The target was a DUF2383 domain-containing protein from Roseobacter.

Target sequence: MNKENTSFHVGSDAERALQTLMTRVEDVRQGMERLVEEAKEDFEPVAEEFRELHEKHAAQLRSKLAEHGFDVEEGGSFMAKVHETVIAARSHFSHIDQNILASVRNGEQHVLNAFDDAINKVENDTLRDALKSMRSELRDCVERTRNLG

Starting minibinder: SSELRMLTIAMVEILRSQGMSREEVRDFFRRMWEEAKTDPGLRALLGIKEATPAILRLYLETADEVYAQ

Structure prediction before any mutation:
């Protein structure tokens, strides 16, 4: 194996933080997409608002990271597959309930934390500002859902 | 519990419908169970308090039972 592995990078702190952020955004995007699909009869506008926001943020992250030269994996993680599978399985027995919604909201806090970590570690001001804007949109969405619930 | 077993059956059937083999589902459960050891949010979603060996056994036995049908 040569000294450079073109398919693997042990990246900087910023690159690792951005990879974590991309993974967590894609994870919640997949989870929310499944929630909207499985909870049609119990569907709430809040779940659809999160789904739309996460689709927007996943696309923005992919574009911005590529523009700034970061080579991150864009797909969801094994954990996204786990969450999607469990959500689908639970919908077989009952309507989407508060336990599932609470779990998804907890995941949203993990995304906010990943934004904060990336914002602290990224050196490029333009990229940092884009991350701050996305974080602000997500934080506003989370705060609105907390006040309604 | 009966609720955990029903959830596990549903998970196996979903994964099988996606084309996973019995061994792939067993590996999925092993990896999921390992993650649950350090992830309280995942434990809550799964409806378990701890990722014990008995729970892993339930996951694996359930996969085997569903694929035997």
């Amino acid at each position: 194996m040569n000294k450079e592995n073109t398919s693997f990078h042990v990246g900087s702190d910023a690159e690792r933080a951005l990879q974590t952020l991309m993974t967590r955004v894609e994870d919640v995007r997949q989870g929310m997409e499944r929630l909207v699909e499985e909870a049609k009869e119990d569907f709430e506008p809040v779940a659809e608002e999160f789904r739309e926001l996460h689709e927007k943020h996943a696309a923005q992250l992919r574009s911005k990271l590529a523009e700034h030269g970061f080579d991150v994996e864009e797909g969801g993680s094994f954990m996204a597959k786990v969450h999607e599978t469990v959500i689908a399985a639970r919908s077989h027995f009952s309507h989407i309930d508060q336990n599932i919604l609470a779990s998804v909201r907890n995941g949203e806090q993990h995304v906010l934390n990943a934004f904060d970590d990336a914002i602290n570690k990224v050196e490029n001001d333009t990229l940092r500002d884009a991350l701050k804007s996305m974080r602000s949109e997500l934080r506003d969405c989370v705060e609105r859902t907390r006040n309604l619930g | 519990s009966s609720e955990l077993r029903m959830l596990t059956i549903a998970m196996v059937e979903i994964l099988r419908s996606q084309g996973m083999s019995r061994e792939e589902v067993r590996d999925f459960f092993r990896r999921m169970w390992e993650e649950a050891k350090t992830d309280p949010g995942l434990r809550a979603l799964l409806g378990i308090k701890e990722a014990t060996p008995a729970i892993l056994r339930l996951y694996l036995e359930t996969a085997d039972e569903v694929y035997a049908q």

All structures and binding changes here were computed by a model that evaluated predicted interfaces, and none was measured.

Trial 1, D39G, was predicted to be beneficial and entered the parent sequence. The binder's loop residue Asp39 had only grazed target Met79, and glycine made no lasting contact. Binder Leu46 gained target Val86 while Leu42 lost Met79, so a more flexible loop may have let the next helix resettle.

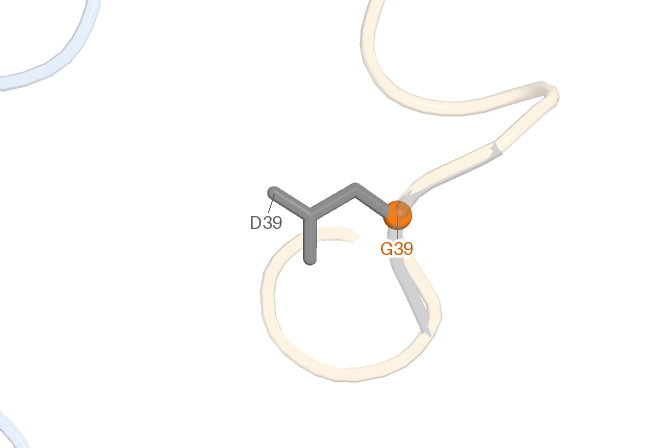
D39G, with no target residue near enough to draw; close-ups show old side chains in gray, new ones in orange and target residues in blue. Only one of the repeated predictions is pictured each time, with dashes for its possible hydrogen bonds; only those that persist from model to model count as bonds in the text.

Trial 2, L7G, ranked higher and was kept. In binder helix 1, Leu7 had rested against target Ala89 and Arg90, whereas glycine only brushed Ala89, His92 and Phe93. The pose shifted: binder Glu3, Ala10 and Thr38 gained target Ser94, His92 and His110, respectively, and Met6 lost Phe93. Removing bulk apparently allowed a different seating.

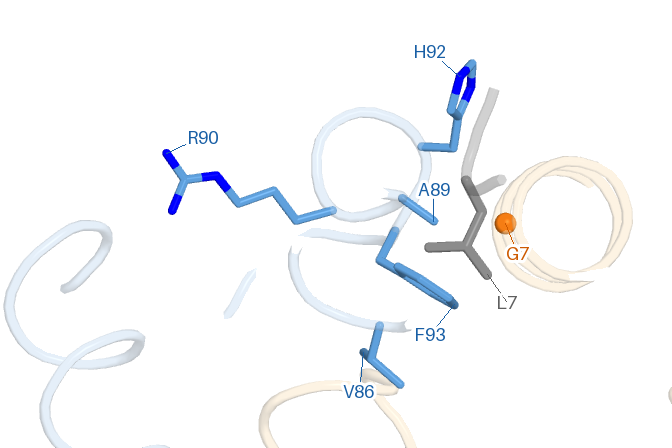
L7G with target Val86, Ala89, Arg90, His92 and Phe93.

Trial 3, E3S/R31M, gave a predicted gain, and both replacements were carried forward. Binder position 3 still met target Ser94, and position 31 in helix 2 still lay against Phe78, while Lys49 lost target Asn99. Both replacements removed a charge, but the contacts did not explain the gain or apportion it.

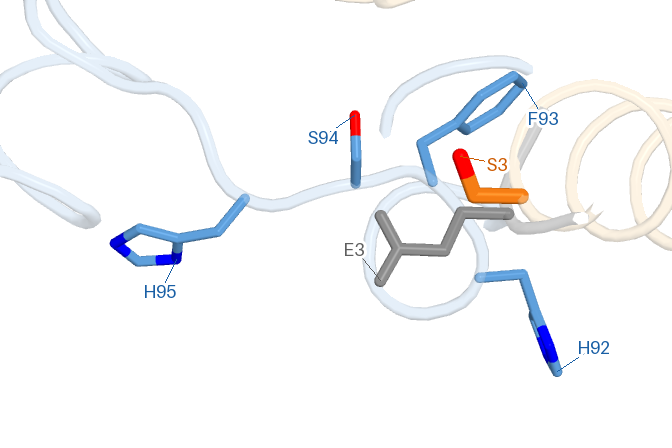
E3S with target His92, Phe93, Ser94 and His95.

Trial 4, S3Q/M31R, ranked far lower and was dropped. Gln3 gave up serine's contact with target Ser94 and only skimmed Phe93, which binder Met11 also lost. Arg31 still reached Phe78, so the trouble may have lain in the seating of helix 1.

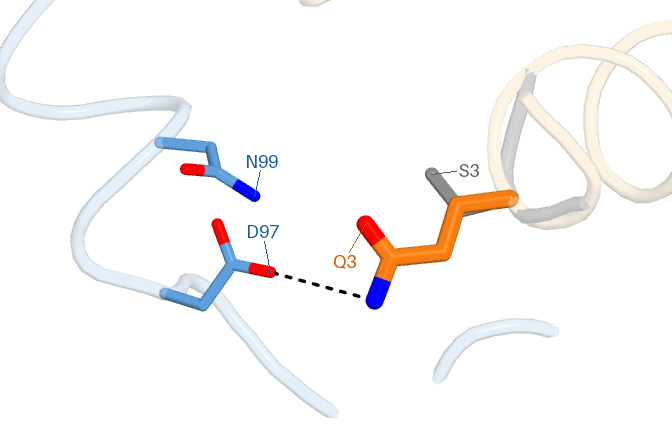
S3Q with target Asp97 and Asn99, the old binder overlaid on the new pose.

Trial 5, I14Y, brought a large predicted loss and was discarded. Ile14 in binder helix 1 had covered target Ala88 and Ala89. Tyrosine lay against Glu84, Thr85 and Ala88 and hydrogen-bonded to Glu84, but left Ala89, and binder Met11 lost Val86. Despite new contacts elsewhere, the ring seemed a poorer match for the alanine patch.

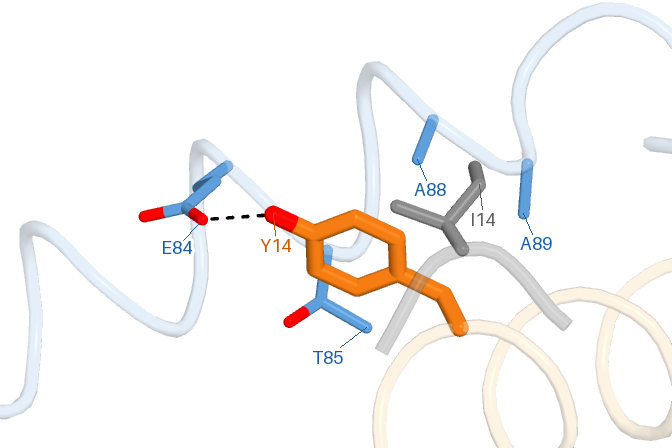
I14Y with target Glu84, Thr85, Ala88 and Ala89.

Trial 6, E35K, was predicted to be strongly deleterious and was rejected. Glu35 in binder helix 2 had leaned on target Met79. The lysine variant could not be placed reliably, so charge reversal was a possible cause without structural support.

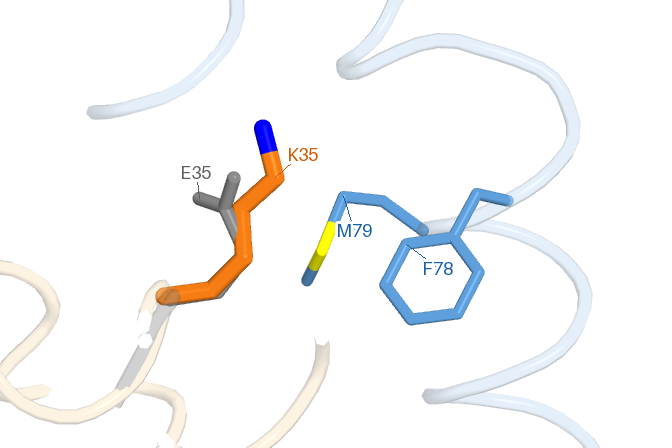
E35K overlaid on the earlier pose, with target Phe78 and Met79.

In trial 7, M11L/M31R, predicted affinity was much lower, and the parent sequence stood. Leu11 in binder helix 1 retained methionine's contacts with target Thr85, Val86 and Phe93 and added Ala89. Binder Ile14 gained Thr85, and position 31 stayed on Phe78. These contacts offered no explanation for the loss.

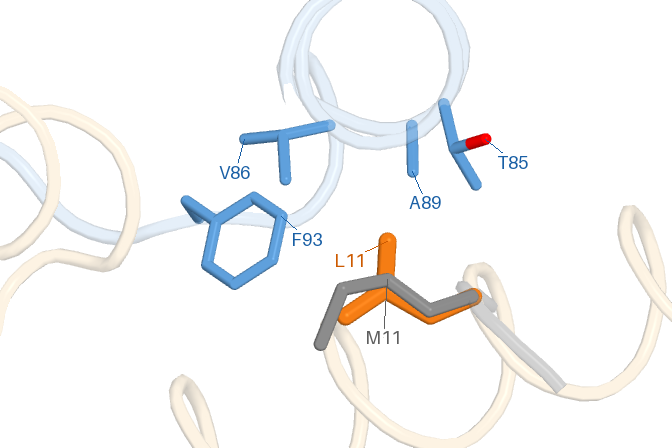
M11L with target Thr85, Val86, Ala89 and Phe93.

Trial 8, M31R/Y59F, ranked higher and became the parent sequence. Arg31 met target Phe78 as methionine had, and neither residue at position 59 in binder helix 4 held a target contact. Binder Glu35 gained Phe78, and Leu45 gained Ile87. Losing the tyrosine hydroxyl may have adjusted the binder's own packing, but neither replacement was tested alone.

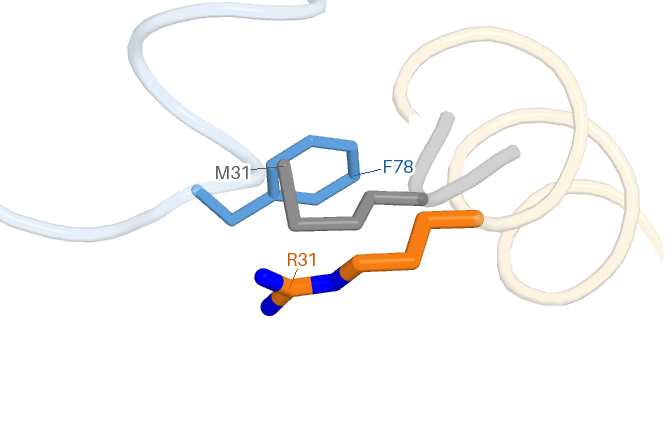
M31R with target Phe78.

Trial 9, R43A/A44L, produced a large predicted loss and was set aside. In binder helix 3, Ala43 lost arginine's faint contacts with target Ser103 and Gly107. Leu44 pressed against target Gly31, whereas alanine had grazed Ile96, Ile100 and Val104. Binder Glu35, Thr38 and Pro40 lost Phe78, His110 and Val104, respectively, suggesting that the pair had unsettled this region.

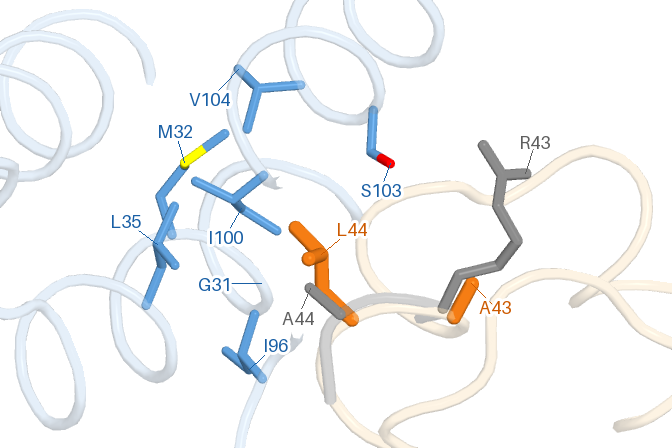
R43A/A44L with target Gly31, Met32, Leu35, Ile96, Ile100, Ser103 and Val104.

Trial 10, L15E/G47R, ranked far lower and was not retained. Leu15 in binder helix 1 had contacted target Thr85, and the loop residue Gly47 had brushed Ile100. No dependable pose emerged. Burying either new charge or restricting the glycine loop could have been costly.

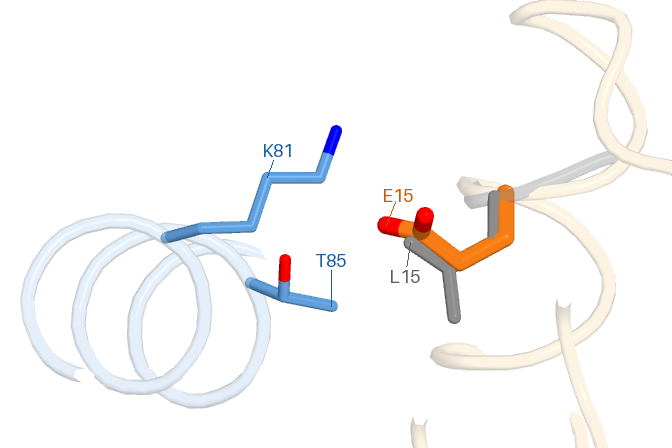
L15E overlaid on the earlier pose, with target Lys81 and Thr85.

Trial 11, M11L, was predicted to be neutral and left the parent sequence unchanged. Leucine again added target Ala89 to Thr85, Val86 and Phe93. Binder Ile14 gained Thr85 but Ala10 lost Ala89, consistent with packing being redistributed without net benefit.

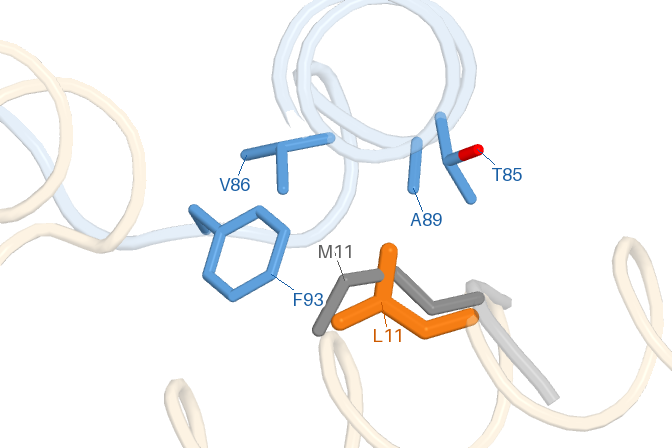
M11L with target Thr85, Val86, Ala89 and Phe93.

Trial 12, T38D, was predicted to be deleterious and was dropped. Thr38 in binder helix 2 had nestled against target Arg24 and His110, which aspartate scarcely reached. Binder Glu35, Pro40 and Leu45 lost Phe78, Val28 and Ile87, respectively. Threonine's shape and methyl group apparently served better than a negative charge, even beside an arginine.

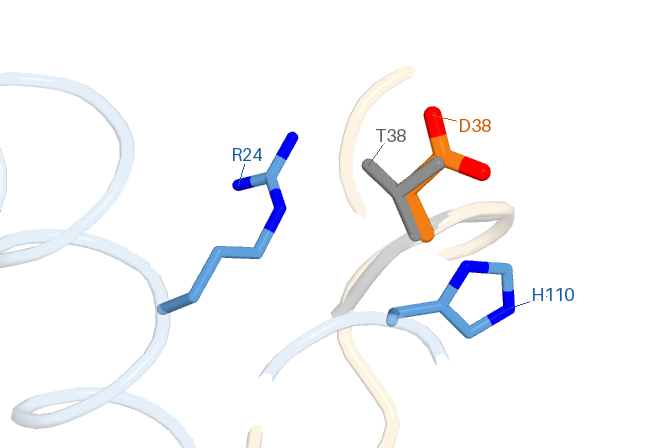
T38D with target Arg24 and His110.

Trial 13, S3Q, gave a predicted gain and joined the parent sequence. In the parent's pose, binder Ser3 had hydrogen-bonded to the backbone of target His92, while the longer glutamine lay against Ser94. It had missed that contact in trial 4, so its value seemed to depend on the surrounding sequence and pose.

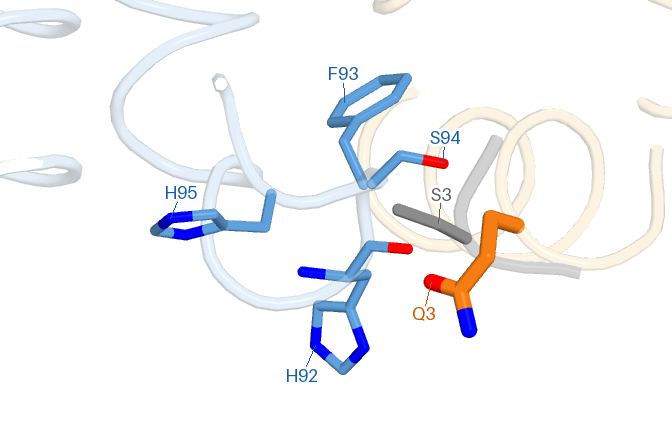
S3Q with target His92, Phe93, Ser94 and His95.

Trial 14, M11L, ranked far lower and was rejected. Leucine again touched target Thr85, Val86, Ala89 and Phe93. Binder Ile14 gained Thr85, Ala44 gained target Leu35, and Lys49 formed a backbone hydrogen bond with Ser103. The contacts did not account for the loss, though the contrast with trial 11 suggested that branched leucine was less tolerant of context than flexible methionine.

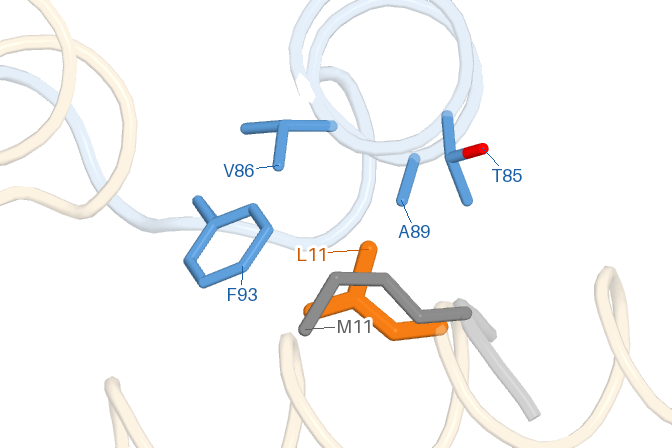
M11L with target Thr85, Val86, Ala89 and Phe93.

In trial 15, I14Y, predicted affinity was much lower, and isoleucine stayed. Tyrosine again traded target Ala89 for Thr85 and a hydrogen bond to Glu84. Binder Leu45 gained Val86 but lost Arg34, while Thr38 lost His110 and Pro40 lost Val28. As before, the polar bond seemed insufficient to pay for accommodating the ring.

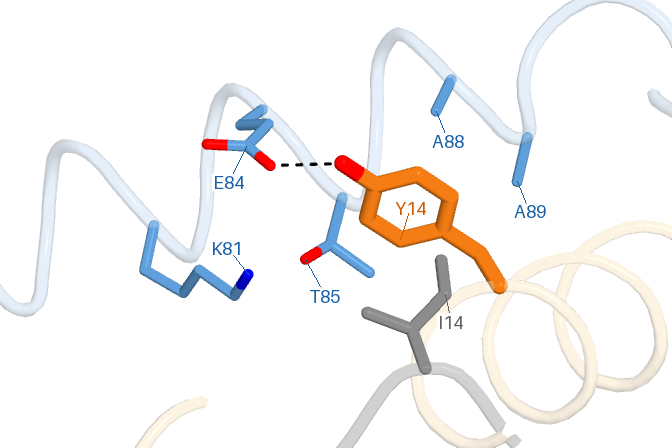
I14Y with target Lys81, Glu84, Thr85, Ala88 and Ala89.

Trial 16, K49R, ranked about level with the parent sequence and was not adopted. The binder's loop residue Lys49 had grazed target Ser103, and arginine lightly touched both Ser103 and Ile100. Conserving the charge at a peripheral position plausibly changed little.

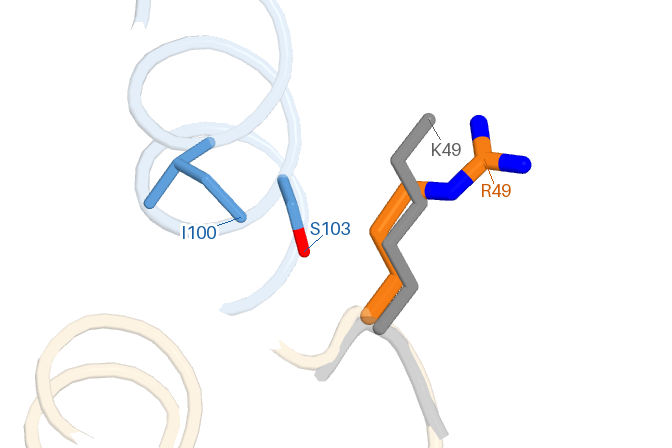
K49R with target Ile100 and Ser103.

Trial 17, G7S/L45I, led to a large predicted loss and was discarded. Binder Gly7 had skimmed target Ala89, His92 and Phe93. Leu45 in helix 3 had fitted against target Gly31 and Arg34, with a backbone hydrogen bond to Arg90. The variant's placement was uncertain, so crowding by serine and a poor fit of isoleucine's β-branch both remained conjectures.

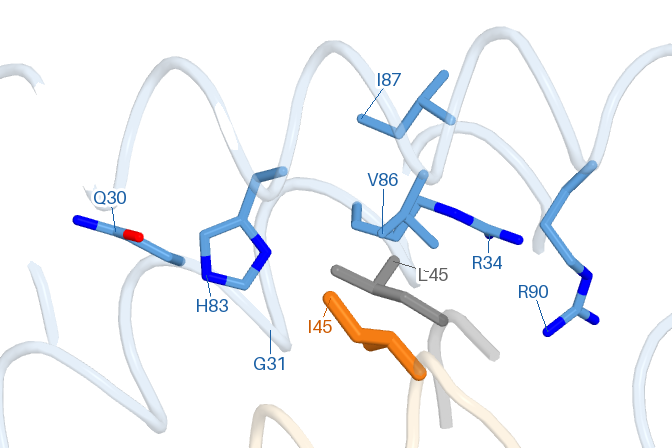
L45I with target Gln30, Gly31, Arg34, His83, Val86, Ile87 and Arg90.

The best design came from trial 13 and carried E3Q/L7G/D39G/Y59F relative to the start. It ranked far higher than the starting design, with a confidently predicted interface.

Final sequence: SSQLRMGTIAMVEILRSQGMSREEVRDFFRRMWEEAKTGPGLRALLGIKEATPAILRLFLETADEVYAQ

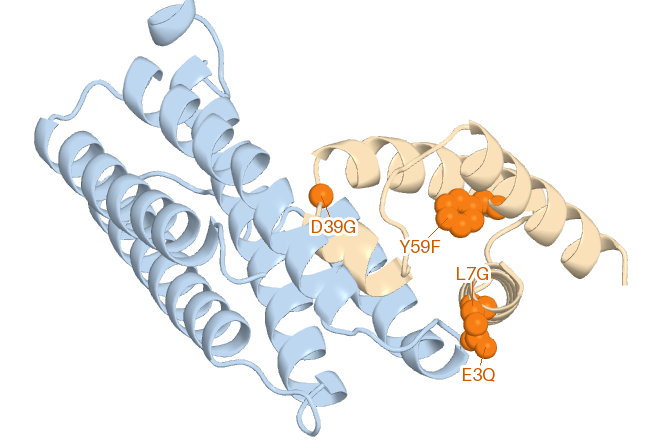
The final complex, with the target in pale blue, the binder in pale orange and side chains differing from the start as orange spheres.

The predictions favored largely nonpolar coverage of the target from Phe78 to Phe93. In binder helix 1, this meant flexible Met11 against target Thr85, Val86 and Phe93, aliphatic Ile14 over Ala88 and Ala89, and Leu15 on Thr85, with glycine leaving room at position 7 and Gln3 reaching Ser94. In helix 2, binder Phe28, Arg31, Met32 and Glu35 together covered target Phe78, Met79, Lys81 and Val82, while Thr38 met Arg24 and His110.

After the flexible binder Gly39, helix 3 placed Pro40 against target Val28, Val104 and Gly107, and leucines 42, 45 and 46 against Val82, Gly31, Arg34, Val86 and Phe93. Backbone hydrogen bonds linked this helix to target Asp27 and Arg90.

The predictions disfavored tyrosine at binder position 14, lysine at 35 and aspartate at 38, and leucine at 11 was neutral at best. R43A/A44L, L15E/G47R and G7S/L45I were disfavored as pairs. Overall, they favored fit over added bulk or extra contacts, with each replacement judged in its own sequence context.